# Minibinder variants against a Chitinophaga 4'-phosphopantetheinyl transferase superfamily protein

Target sequence: MIGNDVVDLQLAAVESNWRRKGYLHKIFSPEEQLLIGQATDPDRMVWLLWSAKEAAYKIIHRDTRQRIYAPLQYRVQLSGADAGMVQYQDRQYPFRTVVTGSCLHTIAVALADWWPQVVYCQQPGEELLKDEAGVPFIRDKAGGEVWPASVSHHGHYRETVSLKT

Starting minibinder: NHRYDESRASAAARELAARLFREIAAALDAGDSERLNELLKELDRSEAGPEAVVVIFHRLSEEQRSRLRKAAFFYNFDRLAAALFRA

The predicted pose of the binder on its target:
Amino acid sequence: MIGNDVVDLQLAAVESNWRRKGYLHKIFSPEEQLLIGQATDPDRMVWLLWSAKEAAYKIIHRDTRQRIYAPLQYRVQLSGADAGMVQYQDRQYPFRTVVTGSCLHTIAVALADWWPQVVYCQQPGEELLKDEAGVPFIRDKAGGEVWPASVSHHGHYRETVSLKT
Amino acid sequence: NHRYDESRASAAARELAARLFREIAAALDAGDSERLNELLKELDRSEAGPEAVVVIFHRLSEEQRSRLRKAAFFYNFDRLAAALFRA
Repeated sequence: MIGNDVVDLQLAAVESNWRRKGYLHKIFSPEEQLLIGQATDPDRMVWLLWSAKEAAYKIIHRDTRQRIYAPLQYRVQLSGADAGMVQYQDRQYPFRTVVTGSCLHTIAVALADWWPQVVYCQQPGEELLKDEAGVPFIRDKAGGEVWPASVSHHGHYRETVSLKT
Repeated sequence: NHRYDESRASAAARELAARLFREIAAALDAGDSERLNELLKELDRSEAGPEAVVVIFHRLSEEQRSRLRKAAFFYNFDRLAAALFRA
């Protein structure tokens, strides 16, 4: 239903050598590689596209329990500077990306109509828990209501999102 | 058929995975990039490394797996990255 991925852009700059010959072909389609090469900030574009694929993968993994991640099967199309769609088989996953300082944070949802229901942080009186498969969810301590959640951590950043439907 | 079966990995790969798992998991949790790089180099230098990293990967949490993929792919560990994308 919902997935996210966070990238610490400063840490990624130290950890990543994406410019090494041959690397991009393993992850990105020719169209995606063109987007990277034409971007004003190619490093940001690489991580935007990567994080969109990872966020969409989390939705698919949680729905199907599939563990196989084949990044070339996730095709990213931009509809704006920081938003677009991830295509996987016959499914499309809307995504949005926000960059604040060195934190790049991408959220994907299974349906575009769910964007108003996305909550960016854990609220007072809520617990962040995991089911037996290790999938995060939010529980309201007072009412016992539960909502799907996604958690991502990279470098100095940890981001939790939930879908309150 | 979507579940990973560790028994398909060689004895050498399972042994290497068992030896390095705790340290890799700890380095991922701590964000210790220098230590993680040292541990990935040890895997990359071994014939059993690609199989071992897959054994380790399937024992990790989703968050740890995401971080390991990023490190292996973008940090010049081509053999490890190739193995992880089939995992």

All structures and binding changes described here were predicted by computer, and none was measured.

## F74W + D78A

The binder's Phe74 lay against target Ser16, Trp18, Val46, Trp47 and Trp50, while its Asp78 formed a salt bridge with target Arg20 and a hydrogen bond with Tyr23. Predicted affinity was essentially unchanged, and the starting design was retained. Trp74 also reached target Tyr23 and Ile27, whereas Ala78 made no stable contact. Either the aspartate contributed little or the larger ring compensated for its loss.

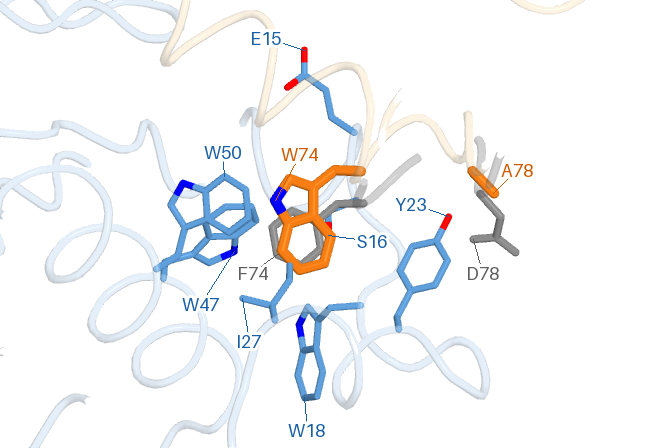
F74W + D78A near target Trp18, Tyr23, Trp47 and Trp50, with old side chains gray, new ones orange and target residues blue. Each close-up shows one of several predicted models, with close polar atoms joined by dashes; only those that persist from model to model count as bonds in the text.

## E62D + R69W + F74I

The binder's Glu62 touched target Lys58, its Arg69 paired with target Glu54 beside Trp50 and Tyr69, and its Phe74 met the target's tryptophans. This mutant was predicted to bind far more weakly. It could not be placed reliably on the target, so no contacts explain the result, though losing the Arg69 salt bridge is one possibility.

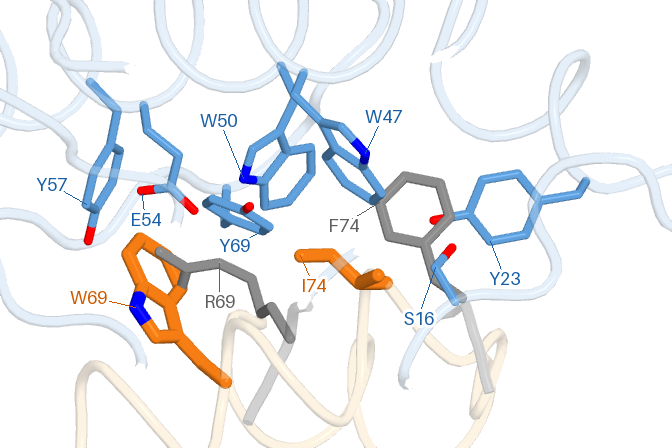
F74I and R69W with target Trp47, Trp50, Glu54 and Tyr69.

## F74I + A81L

In the binder, Phe74 sat among the target's tryptophans and Ala81 had no lasting partner. Predicted affinity was much higher, making this the best design so far. Ile74 contacted target Ala12, Glu15 and Trp47, and Leu81 reached target Tyr23, which also gained hydrogen bonds to the binder's backbone. Covering that tyrosine with a longer nonpolar side chain plausibly helped, but neither change was tested alone.

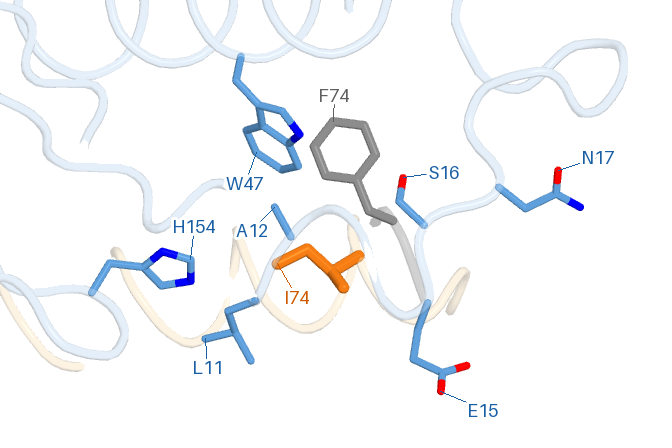
F74I beside target Ala12, Glu15 and Trp47.

## I74E + L81Y + F85M

The binder's Ile74 touched target Trp47, its Leu81 target Tyr23, and its Phe85 target Ile27, Trp50, Tyr69 and Pro71. Replacing all three gave much lower predicted affinity. The binder adopted a different pose, with Glu74 disengaged, Tyr81 against target Tyr69, and Met85 retaining most of the phenylalanine's partners. Putting a carboxylate near target Glu15 may have been unfavorable.

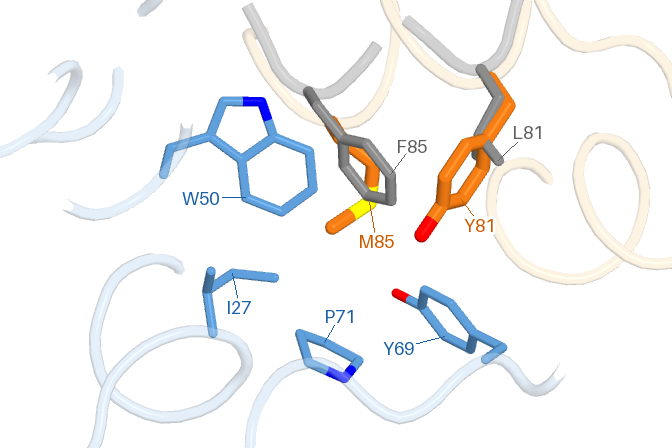
F85M and L81Y near target Ile27, Trp50, Tyr69 and Pro71, with the old binder superimposed on the new pose.

## I74K + Y75K

Ile74 of the binder rested on target Ala12, Glu15 and Trp47, while its Tyr75 only grazed target Leu11 and Glu15. The mutant was predicted to bind more weakly. Lys74 gained a salt bridge to target Glu15 and a hydrogen bond to His154, and Lys75 stayed peripheral. Those polar contacts may not have repaid the cost of partly burying a charge.

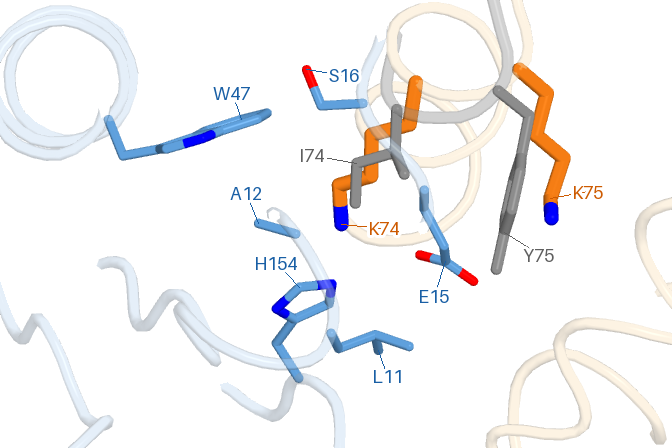
I74K + Y75K with target Glu15, Trp47 and His154.

## F57Y + N76G

The binder's Phe57 had no consistent target contact, and its loop residue Asn76 touched target Asn17. Predicted affinity was higher, and both changes were carried forward. In a shifted pose, the new tyrosine lay against target Arg67 and hydrogen-bonded to its backbone, while the Gly76 backbone bonded to target Arg20. The added hydroxyl, glycine's conformational freedom, or both could account for the gain.

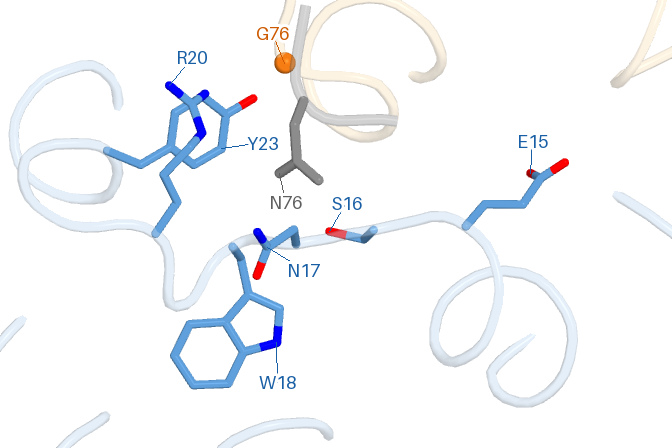
N76G near target Asn17, Arg20 and Tyr23.

## F73L + I74Y

The binder's Phe73 nestled among target Tyr23, Ile27, Phe28, Val46, Trp47 and Trp50, and its Ile74 touched target Glu15, Ser16, Trp47 and His154. Predicted binding was far weaker. Leu73 no longer reached target Phe28 or Val46, while Tyr74 kept the isoleucine's partners. An underfilled hydrophobic pocket is a likely explanation, although the bulkier tyrosine could have contributed.

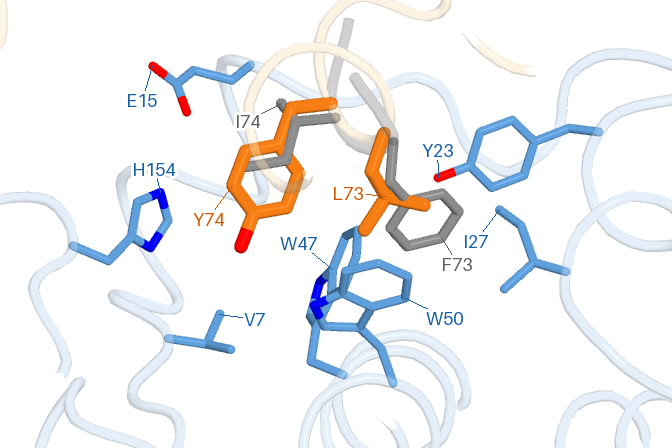
F73L + I74Y among target Tyr23, Ile27, Trp47 and Trp50.

## H58Y + K70W + F85R

In the binder, His58 contacted target Arg67, Lys70 bonded to target Asp5 and the Val6 backbone, and Phe85 covered the patch around target Pro71. The mutant's predicted affinity was much lower. The pose moved, Tyr58 lost contact, Trp70 met another surface around target His105, and Arg85 paired with target Asp82. Removing a charged anchor and a nonpolar one together probably undermined the original fit.

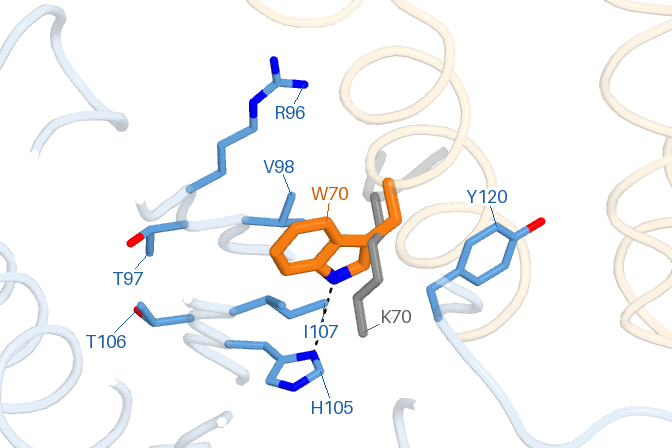
K70W near target Arg96, His105 and Tyr120, with the old binder overlaid on the new pose.

## S66R + F73W

The binder's Ser66 hydrogen-bonded to target Glu54, and its Phe73 occupied the hydrophobic pocket. This pair was predicted to bind much more weakly. Arg66 formed a salt bridge with target Asp5 but approached the positive Lys58, while Trp73 gained target Trp18 and lost Tyr23. Charge repulsion or an oversized ring may have been responsible.

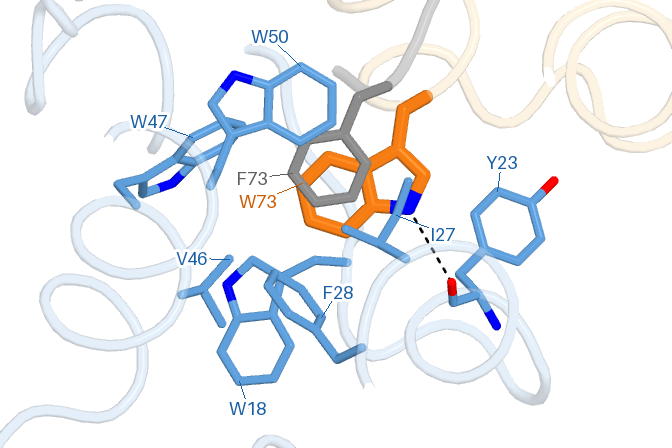
F73W among target Trp18, Tyr23, Phe28 and Trp50.

## H58Y + R69V

His58 of the binder touched target Arg67, and its Arg69 paired with target Glu54 while lying along Trp50, Tyr57 and Tyr69. Predicted affinity fell sharply. Tyr58 still touched target Arg67, but Val69 reached only target Trp50. Valine offers neither arginine's charge nor its length, which probably mattered on this acidic and aromatic surface.

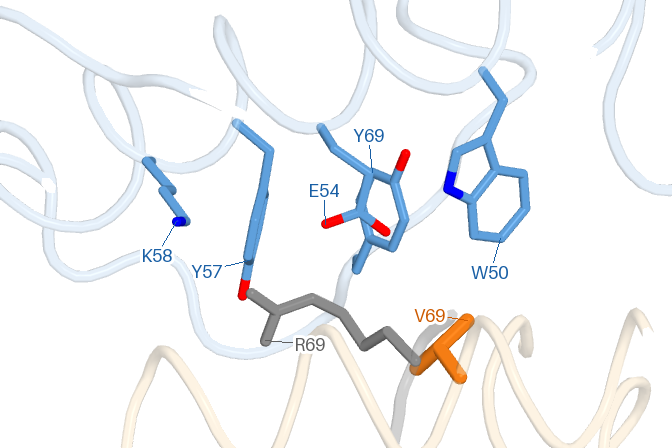
R69V with target Trp50, Glu54, Tyr57 and Tyr69.

## E63F + A72I + Y75F

The binder's Glu63 formed salt bridges with target Lys130 and Arg158, its Ala72 brushed target Tyr23, and its Tyr75 touched target Glu15. Predicted affinity stayed about level, and the changes were not kept. Phe63 leaned on target His153, and the other two positions kept their partners. The salt bridges were apparently dispensable, or offset by the new packing.

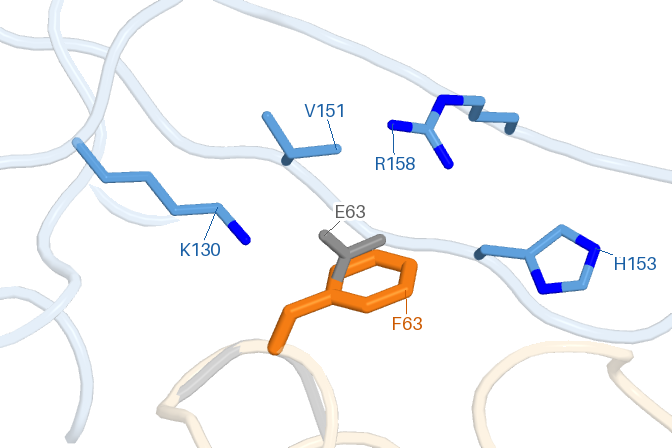
E63F near target Lys130, His153 and Arg158.

## H58Q + R67L + L84M

The binder's Arg67 hydrogen-bonded to target His153 but sat near the like-charged Arg158. Its His58 contacted the target's own Arg67, and its Leu84 skimmed target Tyr69. The mutant was predicted to bind more tightly and became the best design so far.

As the pose shifted, Leu67 settled against target His153 and His154, Gln58 kept a backbone hydrogen bond, and Met84 had no stable partner. The binder's Glu62 gained bonds to target Tyr57 and Arg67. Relieving repulsion while covering the histidines is a plausible reason, though R67L was not isolated.

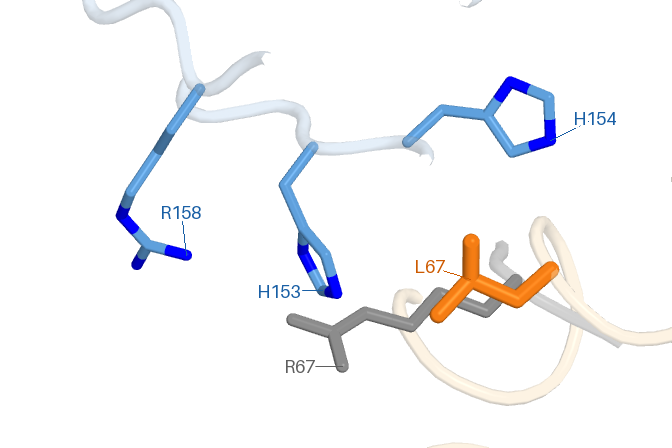
R67L beside target His153, His154 and Arg158.

## R69L + I74F + F85A

In the binder, Arg69 paired with target Glu54, Ile74 touched target Ala12, Val14 and Trp47, and Phe85 spanned target Ile27, Trp50, Tyr69 and Pro71. Predicted affinity was far lower. The pose shifted and Phe74 remained in contact, but Leu69 lacked the salt bridge and Ala85 hardly reached the target. Either loss could explain the drop.

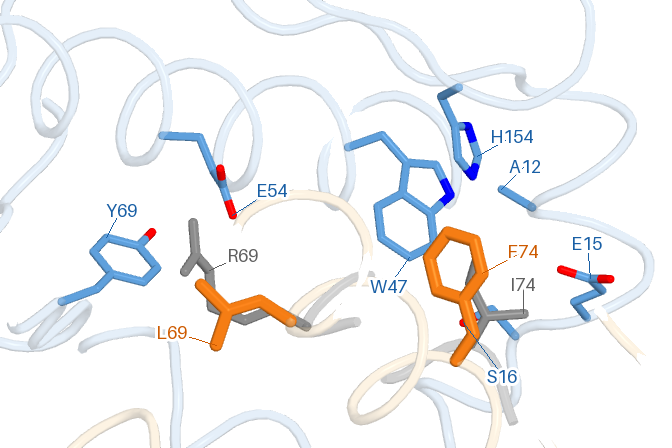
I74F and R69L with target Trp47, Glu54 and Tyr69.

## N1M + K70G + D78Y

The binder's Asn1 lightly touched target Arg67, while its Lys70 and Asp78 formed salt bridges with target Asp5 and Arg20, respectively. The mutant was predicted to bind far more weakly. No dependable pose emerged to show why. Glycine removes the lysine's side-chain contacts and may also have destabilized the helix.

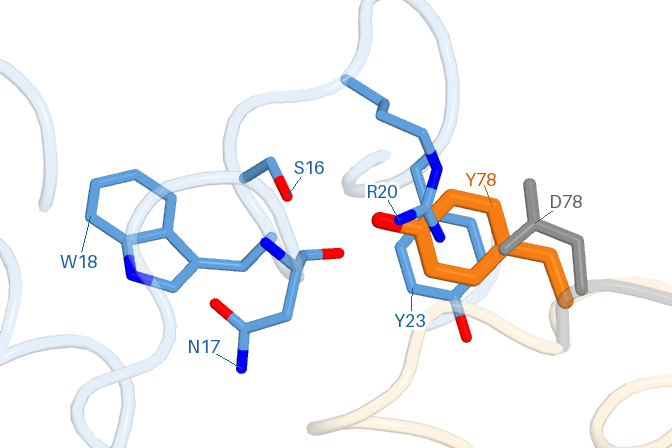
D78Y near target Arg20 and Tyr23, with the mutant superimposed on the earlier design's pose.

## L67Q + F73V + I74Y

The binder's Leu67 covered target His153 and His154, its Phe73 filled the hydrophobic pocket, and its Ile74 adjoined target Trp47. Predicted affinity was much lower. Gln67 and Tyr74 each made a hydrogen bond, but Val73 fell short of target Trp18 and Val46, and the binder's Leu81 left target Tyr23. As with F73L, reduced pocket filling was a likely cost.

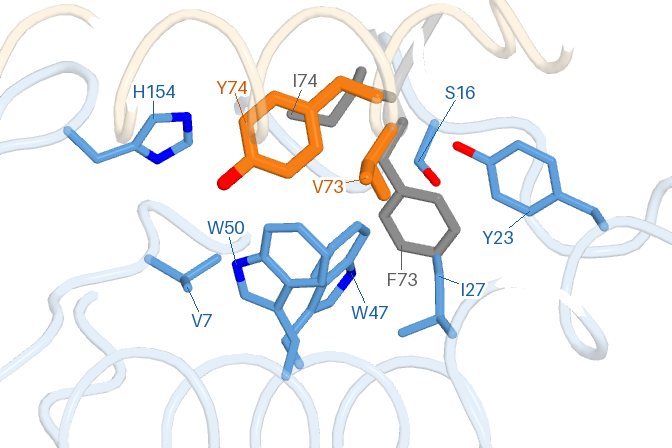
I74Y and F73V among target Tyr23, Trp47, Trp50 and His154.

## E63D + I74L + F85Q

In the binder, Glu63 bonded to target His153 and Arg158, Ile74 touched target Trp47, and Phe85 covered its nonpolar patch. Much weaker binding was predicted. Asp63 paired with target Lys130 and Leu74 stayed against target Trp47, but Gln85 retained only target Pro71. Because position 63 had tolerated a larger change, losing the aromatic ring seems the likelier cause.

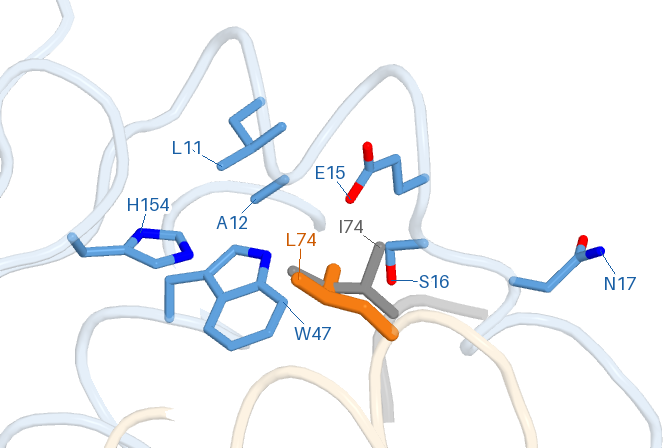
I74L beside target Ala12, Glu15, Ser16 and Trp47.

## The best design and what the predictions favor

The best design overall combined F57Y + H58Q + R67L + F74I + N76G + A81L + L84M and was predicted to bind far more tightly than the start.

Final sequence: NHRYDESRASAAARELAARLFREIAAALDAGDSERLNELLKELDRSEAGPEAVVVIYQRLSEEQRSLLRKAAFIYGFDRLLAAMFRA

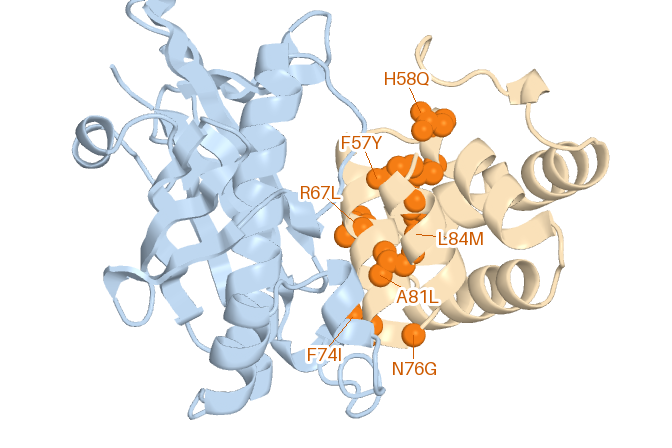
The final complex, with the target pale blue, the binder pale orange and side chains that differ from the start as orange spheres.

Every mutant combined changes, so preferences at individual positions are inferences. The predictions favor a nonpolar core on the binder: Phe73 in the pocket lined by target Trp47 and Trp50, Phe85 over target Ile27 and Pro71, Ile74 beside target Trp47, and Leu81 on target Tyr23. They also favor long, positive side chains at binder positions 69 and 70, facing target Glu54 and Asp5, and an uncharged, nonpolar one at 67, against target His153 and His154. Binder positions 63, 72, 75 and 78 appear more forgiving.

The changes to avoid in the binder are resizing Phe73, making position 85 small or polar, charging position 74, giving up the salt bridges at 69 and 70, and placing positive charge near target Lys58 or Arg158.